# Designing a minibinder against thiamine-phosphate synthase

The target was a bacterial thiamine-phosphate synthase, an enzyme of vitamin B1 biosynthesis. Its binding site was mostly helical, with hydrophobic side chains set among charged ones.

Target sequence: MLLTETRIYPLTDVRLSGLAHAEQVVRLSNGGANLIQLREKNLTSREFFKQAEEALHVARERGVRIVINDRVDIALALEADGVHLGQEDLPAEAARRLLGDRAIIGVSTHNVEQARRAVRLPVSYLAIGPIFATSSKSQSVPLLGLEGLRNVRDAIGDFPLVAIGGITHVNAMEVWESGADAIAVIGALLANPNEVVERTKLLSRSSDEL

The binder was a 69-residue design with two helices joined by a loop.

Starting sequence: SAEEARELAEIIESIVGLFGKVAAEREAKMPNADPEDRYYLGKVLSRLGEKLPELRAELAELREEAAND

This is the structural model for those sequences.
Amino acid sequence: MLLTETRIYPLTDVRLSGLAHAEQVVRLSNGGANLIQLREKNLTSREFFKQAEEALHVARERGVRIVINDRVDIALALEADGVHLGQEDLPAEAARRLLGDRAIIGVSTHNVEQARRAVRLPVSYLAIGPIFATSSKSQSVPLLGLEGLRNVRDAIGDFPLVAIGGITHVNAMEVWESGADAIAVIGALLANPNEVVERTKLLSRSSDEL
Amino acid sequence: SAEEARELAEIIESIVGLFGKVAAEREAKMPNADPEDRYYLGKVLSRLGEKLPELRAELAELREEAAND
């Protein structure tokens, strides 16, 4: 199963890291990541397309799968491995029909009721968050905490589940133990770009203790 | 069954409408696109050009099945 082979799901961020998406993929993969989401909120469509194309090229050479955040059109055009969709993005059914049966499709959820509805969609995994407070998100959404994560796990059974929001090396073990199959991490890996490889390796070693 | 075909046809019709609009918007930008924009738009249009006819064919087949009820 996709998420049992990867316990760490890094997201890229150009503004936070100061690195182009392809360089982030190189460093994250050197740290042991094998599934990476390209997240871009600031580049133009053309600029992101070019960087995503470069990131896919280096990922293919490394056996790393690439999920594109939000942009189903770019994922389709570049034949990315999948997409991740928010509540206001293209519907998951449409993304599935466009990308085909083998595409990885994830959707964001923020509470148990959204998660219950989302397991009925033609998606590969759900993301649930924010678990903890984070400065990386500007949106005001109630924090779920570990209890909220456990409630979602209970509600959706064994459906593949990614936890996101404020997750660091300090709290990652508790997040996995509370029911997340994988953790999505941004700042803990990227805030110090010279440490991306080392910090990714450290988190990967922690996941081996599960 | 004709009812199942009717329900699926409504879903696919909605998808075809949405992506047909996306394709039309991309085609409208093509005449004024510089080379890098043309490459980007062309890749998107090429992939939609492969997928939309398949969905439209499926929709037509489902509409025939729904009408046999």

Every structure and every effect on binding described here came from computational prediction, and none was measured. Each step made one or more substitutions in the binder and was compared with the current lead, the best design up to that point.

## The central face around F49 and L76

Step 1 introduced Y40V and E58L into the starting design. Y40 had rested against the target's S45 and F49 and hydrogen-bonded to its R71, while E58 had formed a salt bridge with target R97. Given these substitutions, predicted binding dropped. The variant could not be placed reliably on the target. Valine lacks tyrosine's reach and hydroxyl, and leucine cannot pair with a charge, so either could have been responsible.

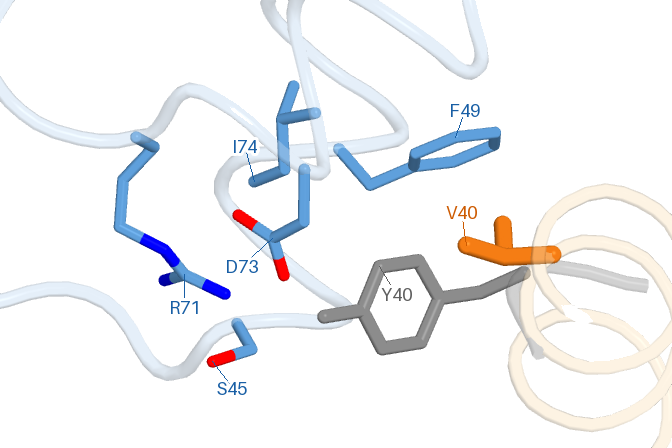
Y40V overlaid on the earlier pose near target S45, F49 and R71, with the old side chain gray, the new one orange and target residues blue. Dashes in these pictures mark polar contacts in a single prediction; the discussion ignores those that don't recur across predictions.

Step 2 paired Y39D with R47K. Y39 had touched target F49 and E53, hydrogen-bonding to the latter; R47 had lain against target L76, A77 and E79 and hydrogen-bonded to the L76 backbone. Following the pair, the modelled complex showed impaired binding. Its arrangement was uncertain, but trading an aromatic ring for a negative charge beside E53 was a plausible cause.

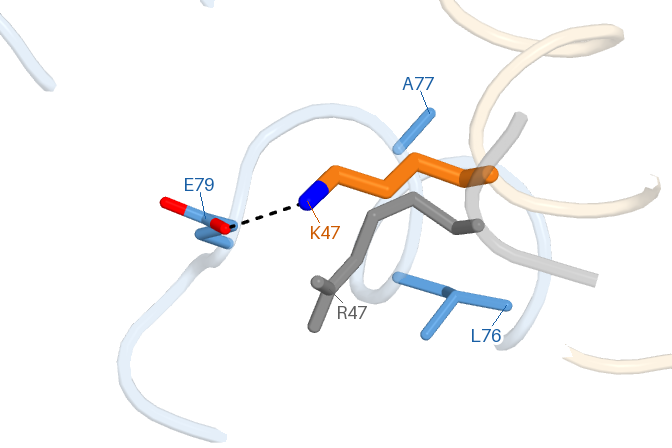
R47K beside target L76, A77 and E79.

Step 3 combined Y40L, at the tyrosine contacting target S45, F49 and R71, with L48N, at a leucine resting on target L76. Predicted affinity turned out lower, and no dependable binding geometry emerged. Leucine could not have supplied the hydrogen bond to R71, and asparagine was probably a poor partner for hydrophobic L76.

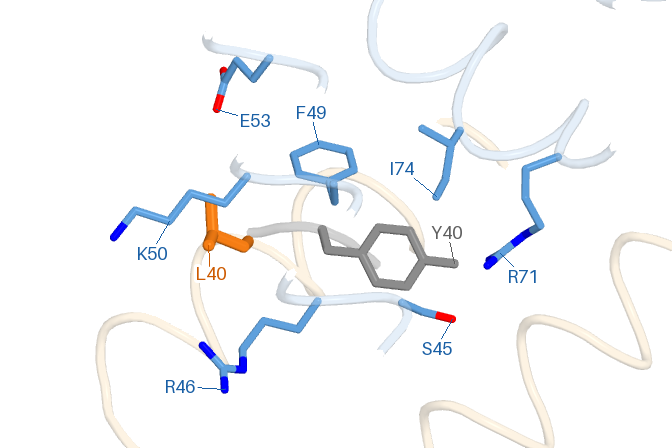
Y40L among target S45, R46, F49 and R71.

Step 4 tried V22F with R47K. V22 had made no consistent target contact, whereas R47 had lain across target L76, A77 and E79. Computed binding stayed about level, and the starting design remained the current lead. F22 reached target D73, and K47 touched L76 and formed a salt bridge with E79. Lysine thus seemed tolerable here, which cast more suspicion on Y39D in step 2, although F22 might have masked a cost.

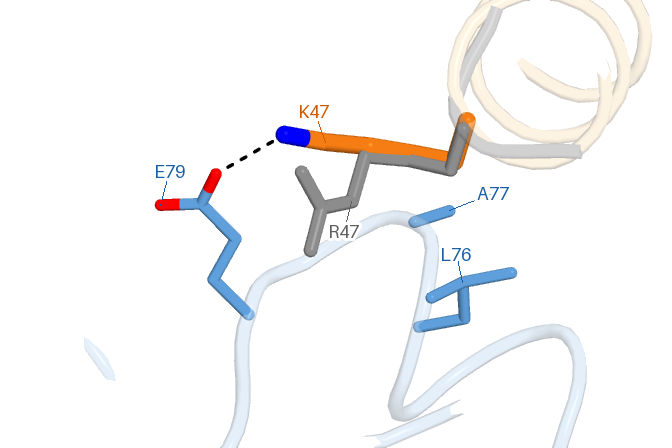
R47K with target L76, A77 and E79.

## The patch around A94 and L98

Step 5 made I15Y and L48F. I15 had sat against target A94 and R97, and L48 against target L76. Following these substitutions, the complex was predicted to bind less well, and its pose was unresolved. Both replaced aliphatic side chains with larger, rigid rings, so crowding at either position was possible.

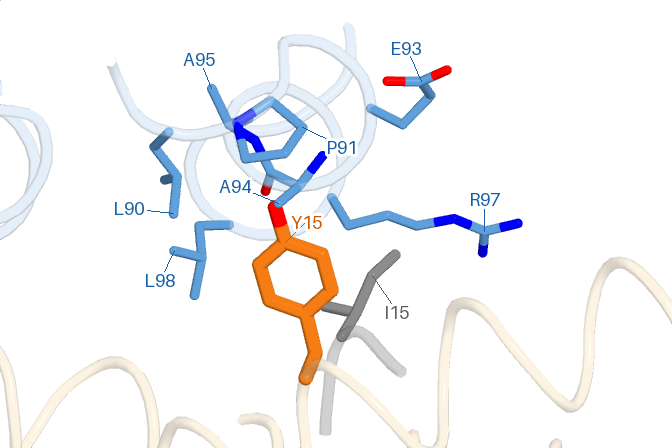
I15Y superimposed on the earlier pose near target A94, R97 and L98.

Step 6 tested F19L alone, at a phenylalanine that had touched target L90 and L98. Expected affinity was essentially unchanged, and the substitution was not kept. L19 contacted only L98. Elsewhere, binder R47 gained a salt bridge with target E79, while binder Y40 lost its hydrogen bond to R71 and binder L48 left L76. These shifts may have balanced out, and the ring at position 19 appeared dispensable.

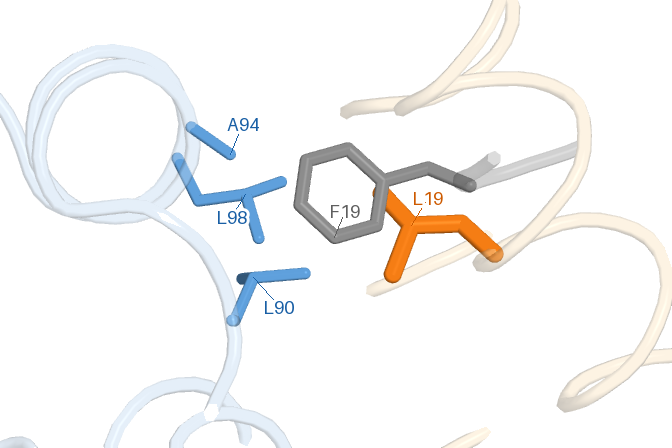
F19L near target L90, A94 and L98.

Step 7 repeated F19L and added R26H. Besides the F19 contacts with target L90 and L98, this involved R26, which had formed a salt bridge with target D73 while lying near the like-charged target R71. Predicted binding held steady, so the current lead stayed. L19 touched both leucines this time, and H26 hydrogen-bonded to D73. Relief from repulsion may have offset the lost salt bridge.

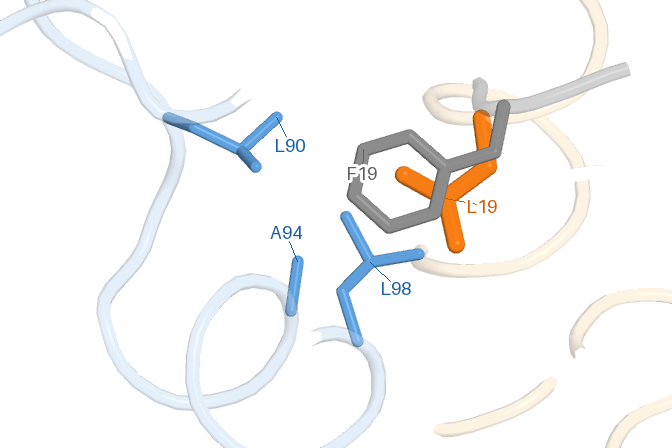
F19L facing target L90, A94 and L98.

Step 8 made the single substitution I15K, at the isoleucine lying on target A94 and R97. The modelled complex showed weaker binding and had no well-defined docking arrangement. Lysine would have brought a positive charge near R97 and removed a branched hydrophobic surface from A94. Along with step 5, this suggested that position 15 suited a compact, nonpolar residue.

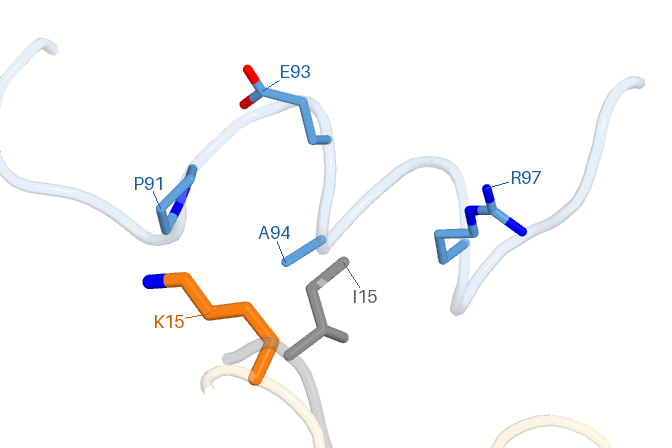
I15K laid onto the earlier pose near target P91, E93, A94 and R97.

## Along both binder helices

Step 9 introduced S14N in the first helix and P53A in the second. Neither old residue had touched the target consistently. Predicted affinity turned out much higher, and this variant became the current lead. The new residues also lacked stable target contacts, although binder R47 gained a salt bridge with target E79. Proline disrupts helical hydrogen bonding and alanine favors helices, so P53A may have steadied the second helix, but its effect was not isolated.

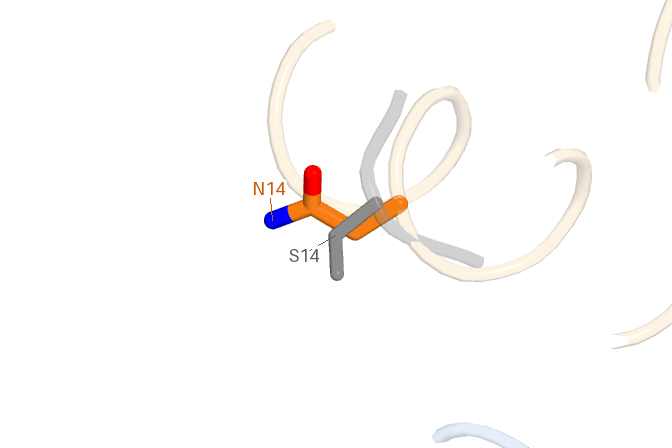
S14N, with no target residue close enough to be drawn.

Step 10 combined V44T and R47K. V44 had touched target A77; R47 had contacted target L76 and A77, with a hydrogen bond to the L76 backbone and the salt bridge to E79. Given this pair, computed binding fell. T44 touched A77 and target F49, and K47 kept the salt bridge but not the backbone bond. Binder L48 also lost contact with L76. Since lysine had been tolerated in step 4, threonine's hydroxyl in a nonpolar spot was a reasonable suspect, though unproven.

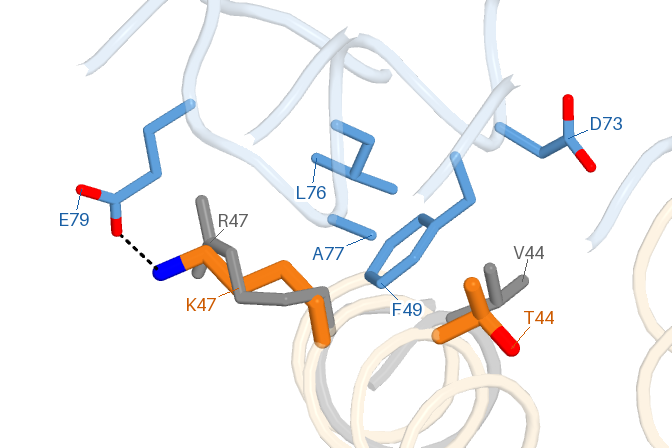
V44T and R47K near target F49, L76, A77 and E79.

Step 11 made R63E, late in the second helix, where the arginine had no lasting target contact. The complex showed greatly improved predicted binding, and R63E was carried into the current lead alongside S14N and P53A. E63 did not engage the target either, yet the first helix's contacts shifted. Binder I11 now met target E93, A94 and R97, while binder I15 left R97 and binder F19 left L90 and L98. The charge reversal may have altered how the helices sat, but the contacts did not reveal how.

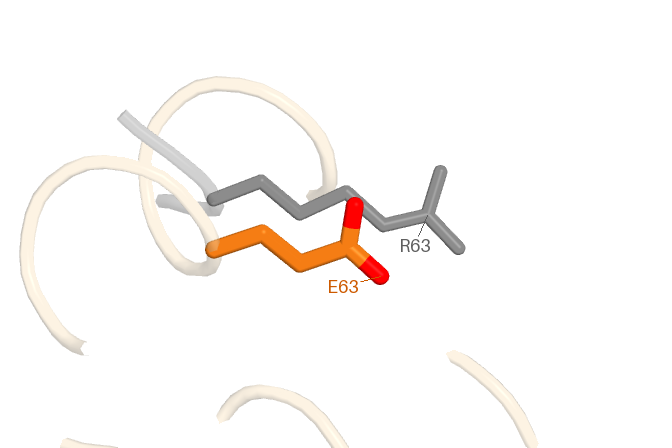
R63E, with no target residue near enough to show.

Step 12 paired Y40F with K51E. Y40 had touched target S45, R46 and F49 and hydrogen-bonded to target R71, and K51 had lain along target L76 and L98. Modelled affinity came out far lower, with no trustworthy pose. Phenylalanine kept the ring but lacked the hydroxyl, while glutamate offered less hydrocarbon than lysine to cover the leucines. Every Y40 replacement had fared poorly, though always with a second substitution.

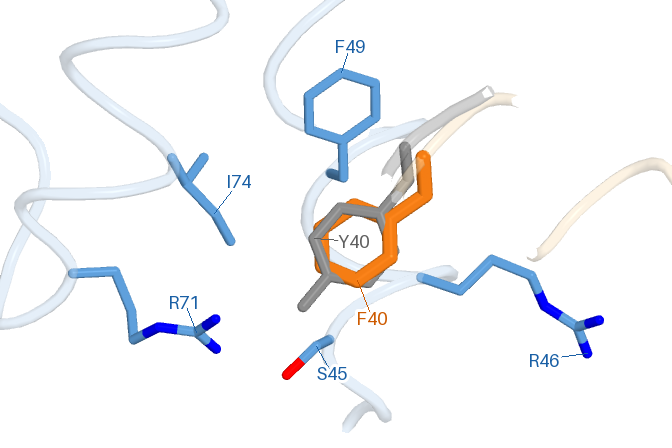
Y40F beside target S45, R46, F49 and R71.

Step 13 introduced I11E and L48F. I11 had covered target E93, A94 and R97, and L48 had touched target L76 and L98. Predicted binding dropped sharply. E11 formed a salt bridge with R97 but lost E93 and A94, while F48 retained both leucines. The salt bridge may have been poor compensation for lost packing and a negative charge near E93. However, L48F had also featured in the decline at step 5 and could have contributed.

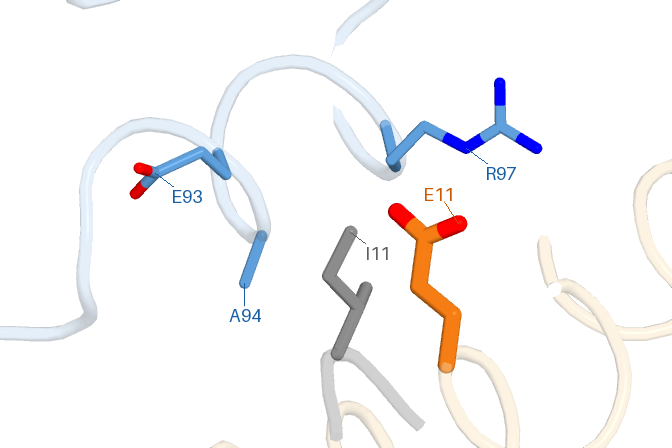
I11E near target E93, A94 and R97.

Step 14 tested L18M, at a leucine resting on target D73 and L90. Following it, the complex showed about the same computed binding, and the current lead was retained. M18 kept both contacts, probably because methionine is similar in size and also hydrophobic.

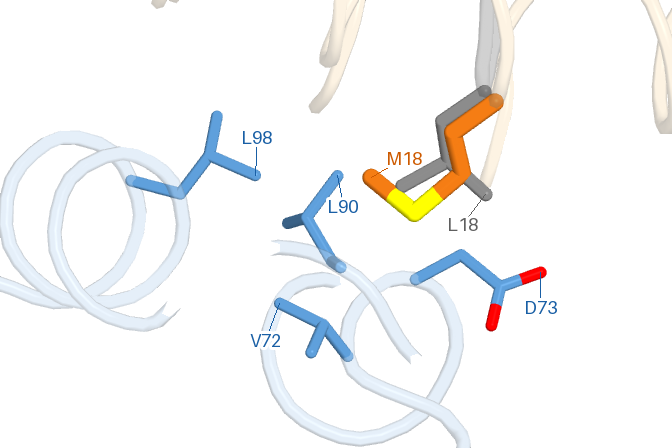
L18M with target V72, D73, L90 and L98.

Step 15 combined V22R and V44F. V22 had only grazed target D73, whereas V44 had sat against D73 and target A77. Expected affinity turned out much lower. R22 found no regular partner, and F44 lost A77. Binder F19 regained target L90 and L98, but binder N14, L18 and Y40 lost target P91, D73 and R46, respectively, and binder R26 approached the positive target R71. A bulky ring at position 44 may have displaced the binder, although R22 could have shared the blame.

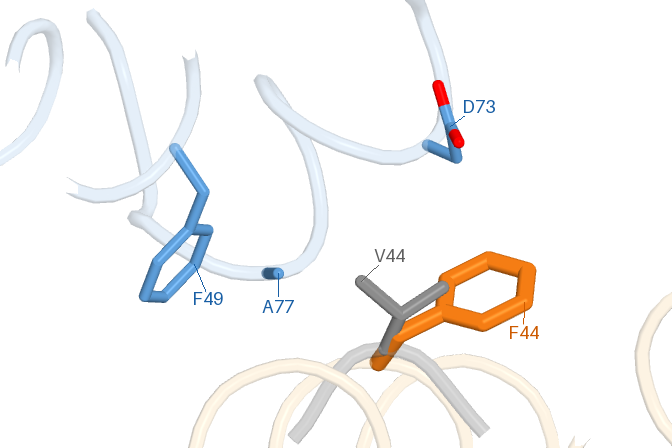
V44F near target F49, D73 and A77.

## The rims near R46 and P91

Step 16 made D37T and Y39R. D37 had rested on target R46, while Y39 had touched target F49 and hydrogen-bonded to target E53. Given both, predicted binding stayed roughly level, and neither was kept. T37 only brushed R46, and R39 formed a salt bridge with E53. Binder E36 lost its salt bridges to target R46 and K50, and binder R47 left target A77. The new charge pair may have offset these losses, consistent with E53 preferring arginine to the aspartate of step 2.

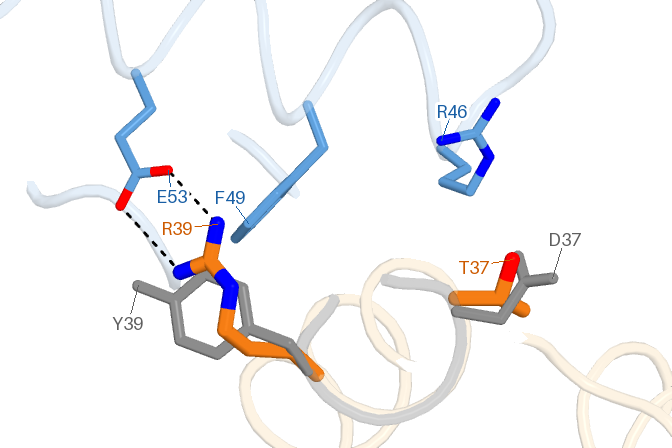
D37T and Y39R near target R46, F49 and E53.

Step 17 paired N14A with A57E. In the current lead N14 had touched target P91, while A57 had no persistent target contact. The modelled complex showed little change in binding, so the pair was set aside. A14 still reached P91, and E57 found no partner. Asparagine therefore seemed inessential, indirectly supporting P53A as the source of the gain in step 9.

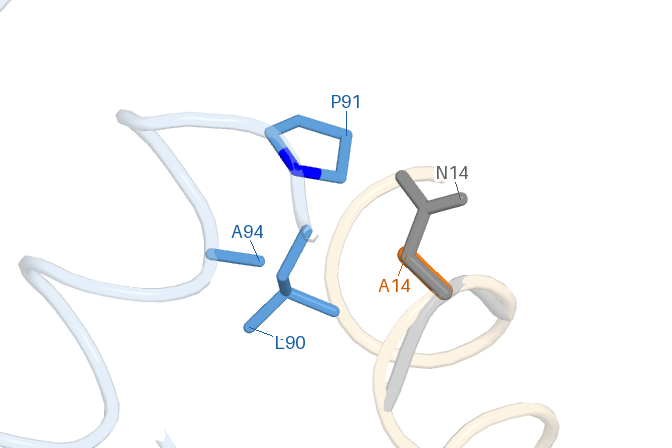
N14A beside target L90, P91 and A94.

Step 18 made E36D, at a glutamate that had formed salt bridges with target R46 and K50. Predicted affinity was about the same, and the current lead stood. The shorter D36 made only glancing contact with either, while binder D34 settled against R46. Neighboring acidic residues probably made any one salt bridge here expendable.

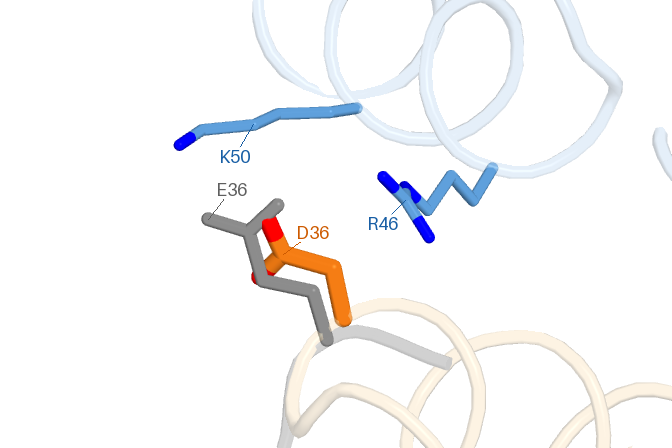
E36D near target R46 and K50.

## What the target wants from a binder

The best design overall came from step 11 and carried S14N, P53A and R63E. Its interface was modelled with confidence, and its predicted binding was far better than that of the starting design.

Final sequence: SAEEARELAEIIENIVGLFGKVAAEREAKMPNADPEDRYYLGKVLSRLGEKLAELRAELAELEEEAAND

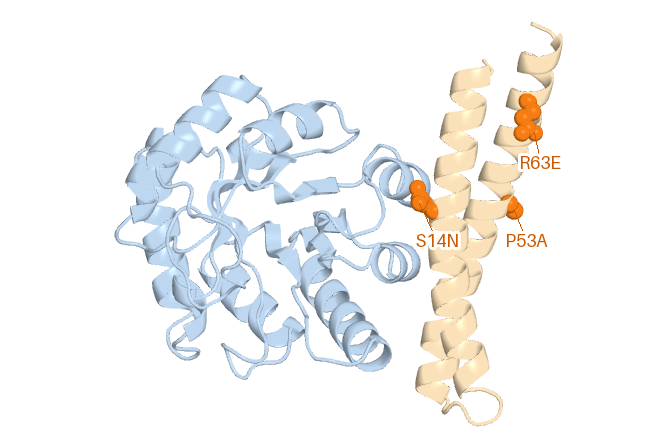
The final complex, with the target pale blue, the binder pale orange and the side chains that differ from the start as orange spheres.

The predictions favored aliphatic residues at binder I11 and I15 over target A94, and at binder L48 against target L76 and L98. In the center they favored a small, nonpolar binder V44 against target A77, and binder Y40, with its ring on target F49 and its hydroxyl available to R71. Long, basic side chains suited binder positions 47, near target E79, and 51, across the leucines. Binder E58 supplied a partner for target R97. Much of this evidence came from paired substitutions, so individual requirements remained tentative.

Other positions were more forgiving. Binder position 18 accepted leucine or methionine, 19 phenylalanine or leucine, 36 either acidic residue, and 39 tyrosine or arginine opposite target E53.

The predictions disfavored lysine at binder position 15 and, less certainly, acids at 11, 39 or 51, and aromatic or polar replacements at 44 or 48. Both large predicted gains came from substitutions that made no steady target contact when introduced, so the predictions also favored attention to the binder's own helices, including a proline-free second helix and glutamate at position 63.